# Side-chain chemistry of a minibinder against a Solobacterium tetraphosphatase

A protein surface that mixes small nonpolar patches with many charged side chains poses a problem of balance. A binder has to cover exposed hydrocarbon while compensating the polar groups from which it displaces water. The site considered here, on the asymmetrical bis(5'-nucleosyl)-tetraphosphatase of Solobacterium, is such a surface, and its partner is a helical minibinder of 77 residues.

Target sequence: MKKEKSCGAIVYRKQEGVIQFLLIHQALGHWTFPKGHVEDGETEQQTAYREIIEETGVEVSFEDGFRVVNTYSPKEDTLKDVIFFLAQPIGGHEEPQPSEVSDVRWLTCVEAHAIITYPSDRALLKKAIDHIRLRGDWKEY

Starting binder: QEEEEYYGEEEAYAAAQMSPYSQIMTMIILAILRILEELMVILQKNGNYELFEELFKIREKLLDVYDANMEAPYRQQ

Predicted structure:
């Protein structure tokens, strides 16, 4: 049984009172959160930071207290953990990574729910929303 | 040789696909959710935070129904 590990984040912003989430359209046709494989010597957040900027062009700052693991089998002999953090943009410009990402979008909660391909990513989105509410970030002002 | 043709127990195909009723329900729920989000923006801008919070709770419940219809349309009758 092979083990794989990827790291990424739910990246969100508040734009004119509306919370929006950063989604990517993978070249293979799936809408999901940005993520990618850990490289030698990286921490989980270093991987997430690198993969997010590579895939989307967005620089991020991670929030404390949010770390969610999704586990699945991408093929028969492999088990993959994807670690997700919660983050906000601090720089960069949205630019899809050539050949791997065909589109990058900021979407509202409803838009993200409607477009996300996998049920586990929709469940992840709900956990992020609950966390944002507990910190009070959803409230205006 | 083409993958267009598929076999499966009728129960398996029905369970794996949304029923016509669930498809219509999902479409209606999504339309309501889009309108609800627009209303929530207006309430937030006008400082009606109490009603905003109530609609937030309703949105969360409708998203749960949306997800349930997408994931297991026949198993949740």
């Amino acid at each position: 049984m092979k083990k794989e590990k990827s790291c990424g984040a739910i990246v969100y912003r508040k734009q004119e009172g509306v919370i929006q989430f950063l989604l990517i359209h993978q070249a293979l046709g799936h809408w999901t959160f940005p993520k990618g494989h850990v490289e030698d010597g990286e921490t989980e957040q270093q991987t997430a930071y690198r993969e997010i900027i590579e895939e989307t062009g967005v620089e991020v700052s991670f929030e404390d207290g949010f770390r969610v693991v999704n586990t699945y089998s991408p093929k028969e002999d492999t088990l993959k953990d994807v670690i997700f953090f919660l983050a906000q943009p601090i720089g960069g410009h949205e630019e899809p990574q050539p050949s791997e990402v065909s589109d990058v979008r900021w979407l509202t909660c409803v838009e993200a729910h409607a477009i996300i391909t996998y049920p586990s990513d929709r469940a992840l989105l709900k956990k992020a929303i609950d966390h944002i509410r507990l910190r009070g970030d959803w409230k205006e002002y | 040789q083409e993958e267009e043709e598929y076999y499966g127990e009728e129960e398996a195909y029905a369970a794996a696909q949304m029923s016509p009723y669930s498809q219509i329900m999902t479409m209606i729920i999504l339309a309501i959710l889009r309108i609800l989000e627009e209303l929530m923006v207006i309430l937030q801008k006008n400082g009606n935070y109490e009603l905003f919070e109530e609609l937030f709770k309703i949105r969360e419940k409708l998203l749960d129904v949306y997800d349930a219809n997408m994931e297991a349309p026949y198993r949740q009758q």

The structures and their effects on binding come from computation, so they are plausible estimates and have not been measured. Each trial makes one or more swaps in the template, meaning the best design so far, and is judged against it.

## Trial 1: L30V

L30V is expected to hurt badly. In the template, Leu30 of the binder's second helix rests against the target's Ala114, whereas the valine variant cannot be placed reliably on the target. Valine is shorter and less suited to a helix, so it may fail to reach a partner as small as alanine. Leucine stays.

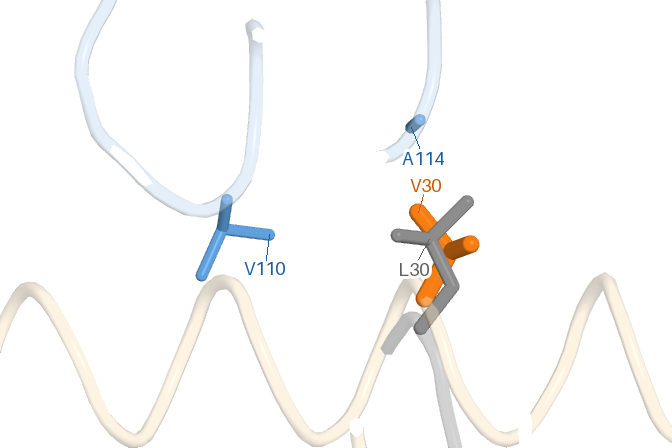
L30V near target Val110 and Ala114, with the old side chain in gray, the new one in orange and target residues in blue. Only one of the repeated predictions is pictured each time, with dashes for its possible hydrogen bonds; the text follows the consensus of the predictions, so the two can differ.

## Trial 2: L33A/E37K/E53P/F56Y

L33A/E37K/E53P/F56Y brings a large predicted loss, with no dependable binding mode, and is discarded. The template's Leu33 touches target Val110, and its Glu37 hydrogen-bonds to target Thr108 and the backbone of Cys109 and Val110. On the binder's third helix, Glu53 pairs with target Arg133, while Phe56 lies against target Ile129, Arg133 and Trp138. Lost bulk, a reversed charge, a proline within a helix or an added hydroxyl could each be responsible.

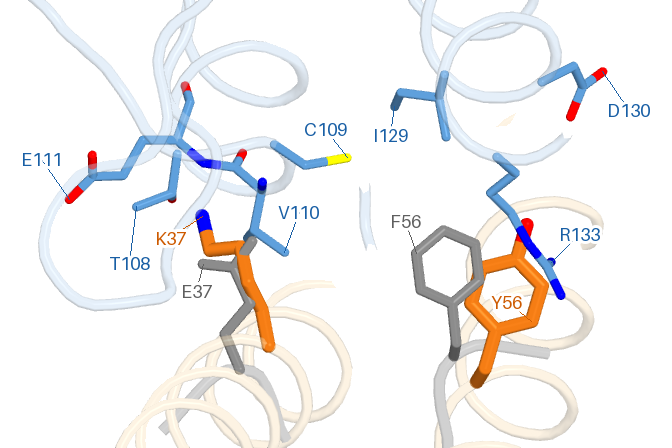
E37K and F56Y overlaid on the template's pose, with target Thr108, Val110, Ile129 and Arg133.

## Trial 3: F56M

F56M is expected to hurt severely. Binder Phe56 spans the target's Ile129, Arg133 and Trp138, and with methionine there the whole complex becomes uncertain. Both side chains are nonpolar, which suggests that the broad, rigid face of the ring matters. The template keeps phenylalanine.

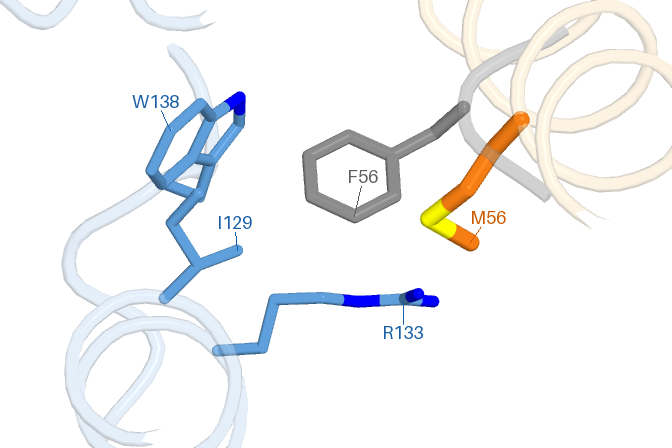
F56M overlaid on the template's pose, with target Ile129, Arg133 and Trp138.

## Trial 4: R34L

R34L gives a predicted gain. Arg34, on the binder's second helix, only grazes target Val110, but leucine settles against it, probably because a compact hydrocarbon covers valine better than a long, charged chain does. Elsewhere, binder Tyr66 meets target His113, binder Glu4 forms a salt bridge with target Lys80, and binder Glu3 approaches the like-charged target Glu100. This variant becomes the template.

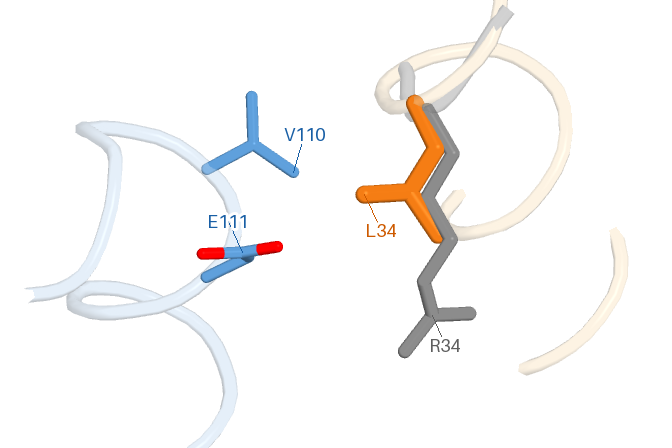
R34L beside target Val110 and Glu111.

## Trial 5: E4R/Y6K/Y7F/E53L

E4R/Y6K/Y7F/E53L produces a steep predicted loss and is dropped. In the template's N-terminal loop, Glu4 pairs with target Lys80, Tyr6 hydrogen-bonds to target Lys35, and Tyr7 leans on target Tyr72. New positive charges near those lysines may be repelled, and leucine at binder position 53 cannot form the salt bridge to target Arg133. No trustworthy complex emerges to distinguish these explanations.

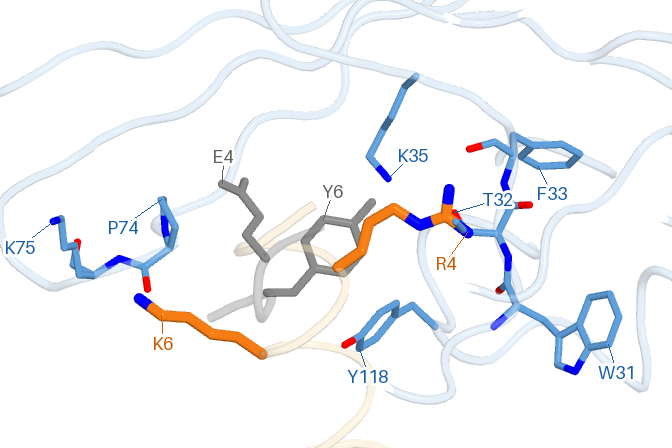
Y6K and E4R overlaid on the template's pose, with target Phe33, Lys35, Lys75 and Tyr118.

## Trial 6: Y6W/L30W/E37L/D67H

Y6W/L30W/E37L/D67H is expected to hurt greatly, and it leaves the binder's placement unresolved. Tryptophan may be too bulky where binder Tyr6 meets target Lys35, Tyr72 and Tyr118, or where binder Leu30 meets target Ala114. The swaps also remove the hydrogen-bonding carboxylates of binder Glu37 and Asp67, the latter a partner of target His113 and Arg122. No single cause can be assigned, and the template stands.

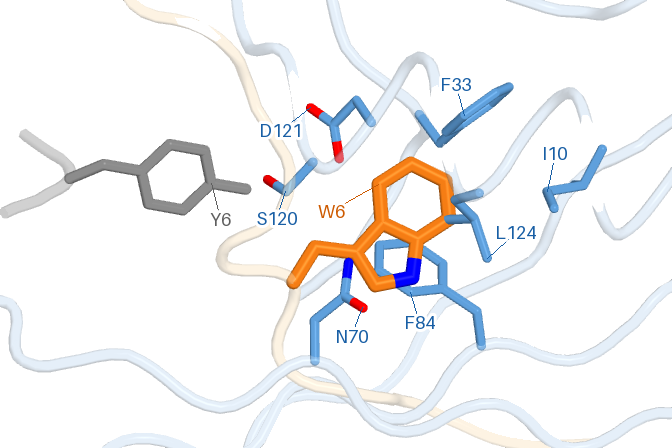
Y6W overlaid on the template's pose, with target Phe33, Phe84, Ser120 and Asp121.

## Trial 7: Q44D

Q44D results in a predicted loss and is not kept. Gln44, on the binder's second helix, hydrogen-bonds to the backbone of target Glu140 and lies against that residue and Tyr141. Aspartate still touches Glu140 but bonds to the Tyr141 backbone instead, and the binder's loop loses its Glu4 salt bridge. A shorter, negative side chain may be less welcome beside a glutamate.

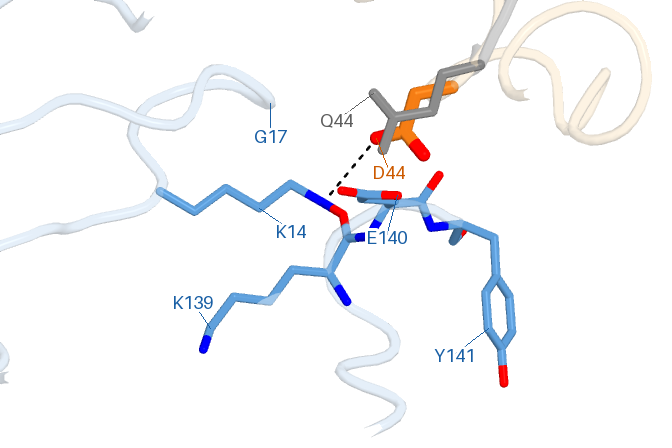
Q44D among target Lys14, Gly17, Glu140 and Tyr141.

## Trial 8: E3Q/Y6P/Q44D/E71L

E3Q/Y6P/Q44D/E71L is expected to hurt. Some changes look favorable: binder Gln3 removes a like-charge pairing with target Glu100, binder Asp44 finds a salt bridge to target Lys14, and the loop gains hydrogen bonds. However, binder Pro6 keeps only target Tyr118 of the tyrosine's partners, and binder Leu71 loses a marginal contact with target Pro119. The contacts do not clearly explain the result, and the template is retained.

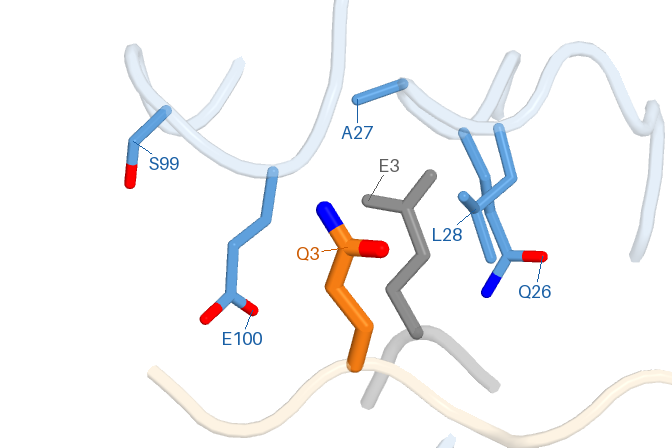
E3Q near target Gln26, Leu28 and Glu100.

## Trial 9: E37D/K45R/E53Q/D64T

For E37D/K45R/E53Q/D64T the predicted loss is large, with no convincing arrangement on the target. Aspartate preserves the charge of binder Glu37 but may not reach the target backbone at Cys109 and Val110. Binder Glu53 and Asp64 give up the charges that pair with target Arg133 and Lys126, while binder Lys45 has little contact to lose. These effects cannot be separated, and none of the swaps advances.

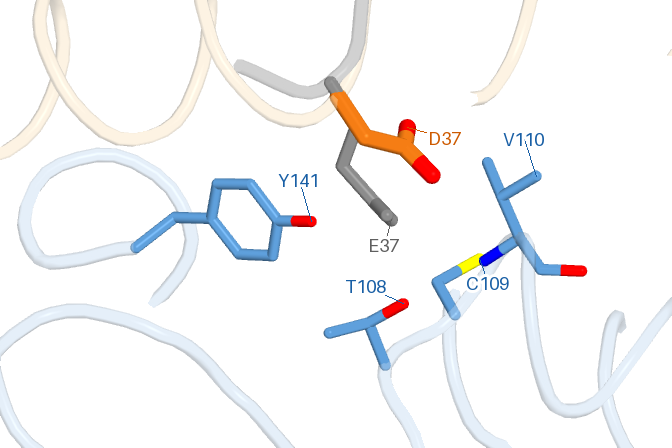
E37D overlaid on the template's pose, with target Thr108, Cys109 and Val110.

## Trial 10: E11D

E11D leads to a predicted loss, so glutamate remains. At this position in the binder's first helix, either acid merely brushes target Pro119, which offers no local explanation. The salt bridge from binder Glu4 to target Lys80 disappears, so the effect may be indirect.

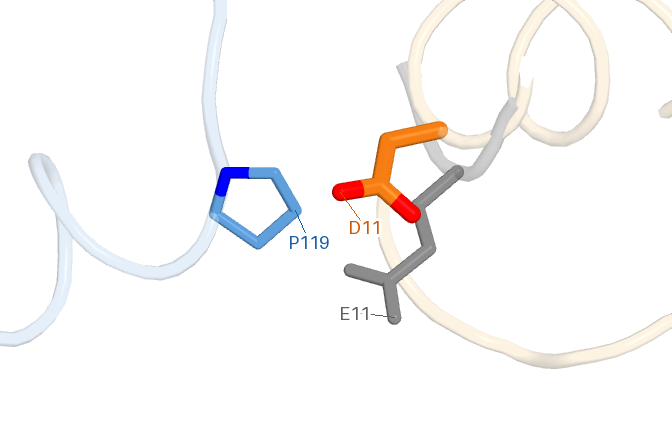
E11D beside target Pro119.

## Trial 11: E3P/Y7Q/V41I/L63F

E3P/Y7Q/V41I/L63F is expected to help, and all four swaps enter the template. On the binder's third helix, Phe63 keeps leucine's contact with target His113 and also reaches Val110. Binder Pro3 makes no lasting contact, ending the close approach of an acid to target Glu100, while binder Gln7 and Ile41 retain target Tyr72 and Val18, respectively. Wider nonpolar coverage and reduced repulsion may both contribute, even though binder Tyr6 parts from target Tyr72 and binder Phe52 from target Trp138.

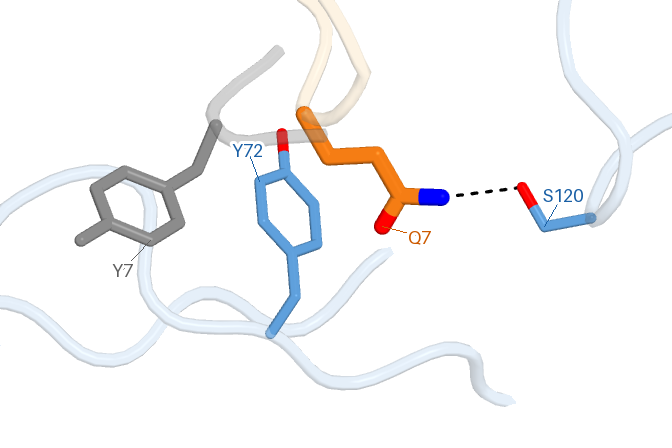
Y7Q with the old binder overlaid on the new pose, near target Tyr72 and Ser120.

## Trial 12: E11Q/E37L/I41M/R59A

E11Q/E37L/I41M/R59A incurs a heavy predicted loss and is set aside, having no well-defined position on the target. Binder Glu11 has no steady partner in the template, but Ile41 and Arg59 cover target Val18 and Cys109. Leucine also cannot make the hydrogen bonds of binder Glu37. Every variant so far that replaces this glutamate fares very poorly, although always in company with other swaps.

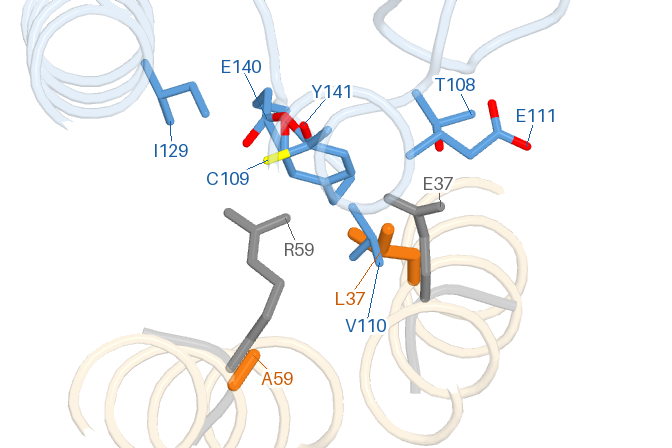
E37L and R59A overlaid on the template's pose, with target Thr108, Cys109, Val110 and Ile129.

## Trial 13: E11F/A12R/E53S/D67P

E11F/A12R/E53S/D67P is expected to hurt a great deal, and no reliable complex results. Arginine may crowd the spot where binder Ala12 meets target Tyr118, and serine forfeits the pairing of binder Glu53 with target Arg133. Proline removes the links from binder Asp67 to target His113 and Arg122 and may distort the third helix. Any of these could matter, and the template is unchanged.

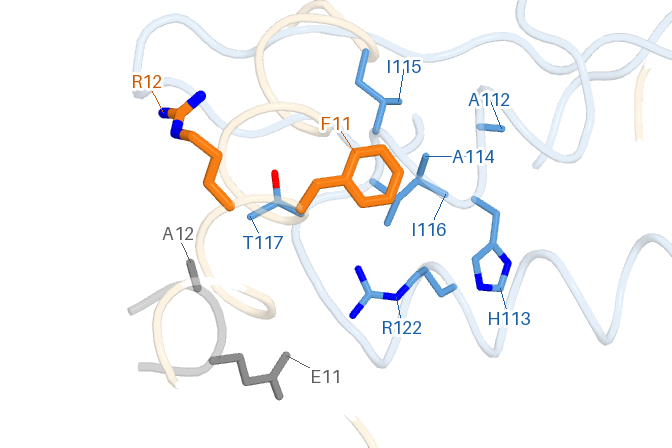
E11F and A12R overlaid on the template's pose, with target His113, Ala114, Thr117 and Arg122.

## Trial 14: K45R

K45R is predicted to make little difference. Binder Lys45 scarcely reaches target Glu16, whereas arginine hydrogen-bonds to its backbone. The binder also shifts, and its Phe52 regains target Trp138. An exposed hydrogen bond may do little more than replace one made with water. The swap is not adopted here.

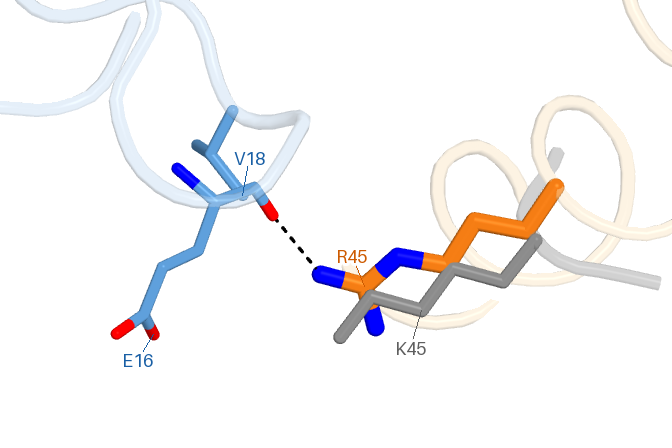
K45R near target Glu16 and Val18.

## Trial 15: D67Y

D67Y causes a large predicted loss. Binder Asp67 hydrogen-bonds to target His113 and forms a salt bridge with Arg122, while tyrosine only lies against target Lys126. The binder moves and picks up other contacts, but its Glu37 loses the target backbone and its Ile41 leaves target Val18. The small acid therefore seems to help position the whole interface, and it is kept.

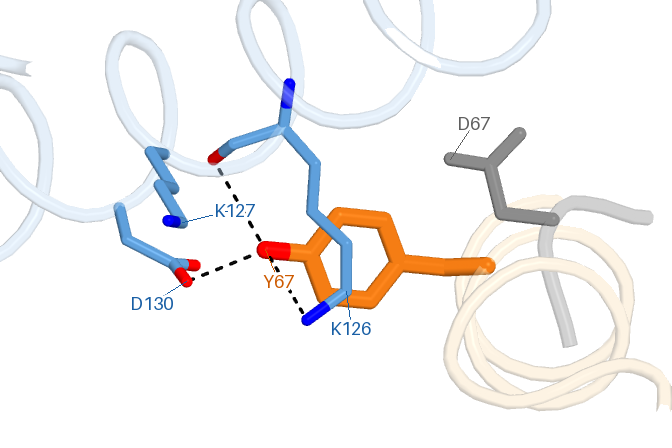
D67Y with the old binder overlaid on the new pose, near target Lys126, Lys127 and Asp130.

## Trial 16: P3A/E4D/Q7F/E71Q

P3A/E4D/Q7F/E71Q leaves predicted binding about level. In a shifted pose, binder Phe7 lies along target Ser73 to Glu76 in place of Tyr72, and binder Ala3 skims target Leu28. Binder Asp4 touches target Pro74 but nears the target's own Glu4, while binder Gln71 gives up a salt bridge to target Arg122. The gains and costs may cancel, and the template stays.

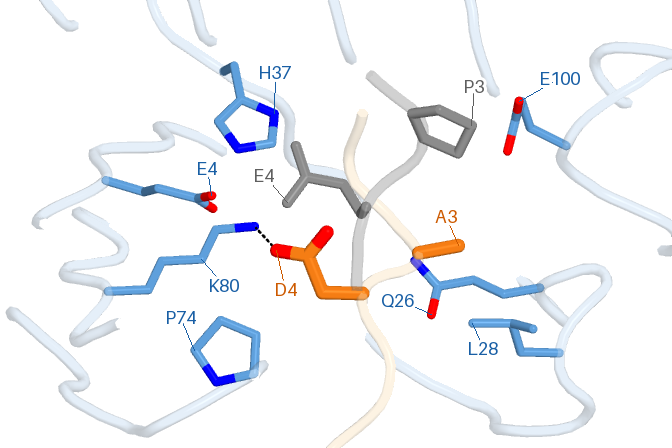
E4D and P3A near target Glu4, Leu28, Pro74 and Lys80.

## Trial 17: Y6P/K45R/R59M/E60M

Y6P/K45R/R59M/E60M yields a predicted gain and is carried forward. On the binder's third helix, Met59 adds target Val110 to arginine's contact with Cys109, and Met60 trades a salt bridge with target Lys126 for packing against Lys126 and Ile129. Binder Pro6 makes only glancing contacts where tyrosine rested on target Tyr118, and binder Arg45 remains peripheral. The methionines plausibly extend the nonpolar interface, but neither is tested alone, and the binder's loop also gains polar contacts with target His37 and Lys80.

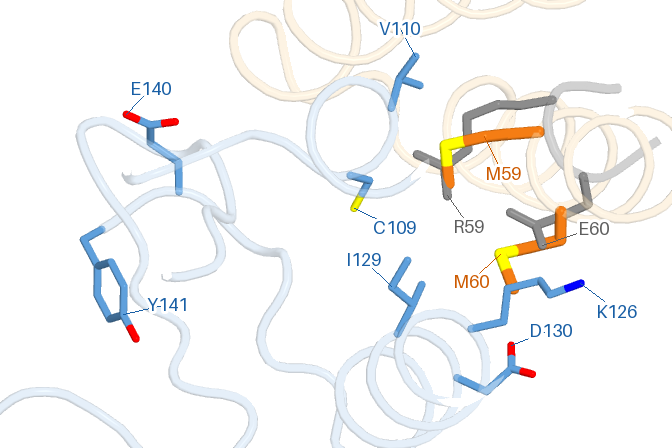
R59M and E60M with target Cys109, Val110, Lys126 and Ile129.

## The resulting design

The best design comes from trial 17 and combines E3P/Y6P/Y7Q/R34L/V41I/K45R/R59M/E60M/L63F. It represents a large predicted gain over the starting binder, and its interface is modelled with confidence.

Final binder: QEPEEPQGEEEAYAAAQMSPYSQIMTMIILAILLILEELMIILQRNGNYELFEELFKIMMKLFDVYDANMEAPYRQQ

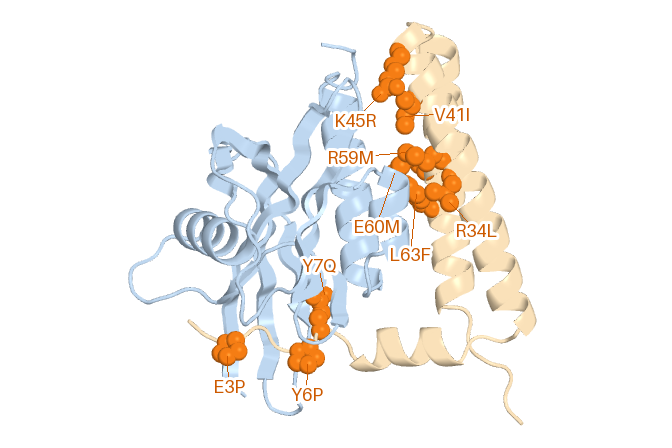
The whole final complex, with the target in pale blue, the binder in pale orange and side chains that differ from the start as orange spheres.

## What this target wants from a binder

The predictions favor a continuous nonpolar face on the binder's second and third helices. Binder Leu33, Leu34, Met59 and Phe63 gather around target Val110, with Leu34 supported by a swap made alone. Binder Leu30 covers target Ala114, Ile41 covers target Val18, and Phe56 and Met60 meet target Ile129. Shape appears to matter as much as hydrophobicity, since valine at binder position 30 and methionine at 56 are each expected to hurt badly.

Around that face, the predictions favor well-placed acids. The clearest is binder Asp67, facing target His113, Arg122 and Lys126. Binder Glu37 against the target backbone at Cys109 and Val110, Glu53 against target Arg133 and Asp64 against target Lys126 also look worth keeping, although that evidence comes from combined swaps. The N-terminal loop is more permissive and accepts proline at positions 3 and 6.

The modelled results argue against tyrosine at binder position 67, against aspartate at 11 or 44 and, less directly, against prolines in the third helix or positive charges facing the target's lysines. An added hydrogen bond or salt bridge at the rim does not by itself ensure a predicted gain.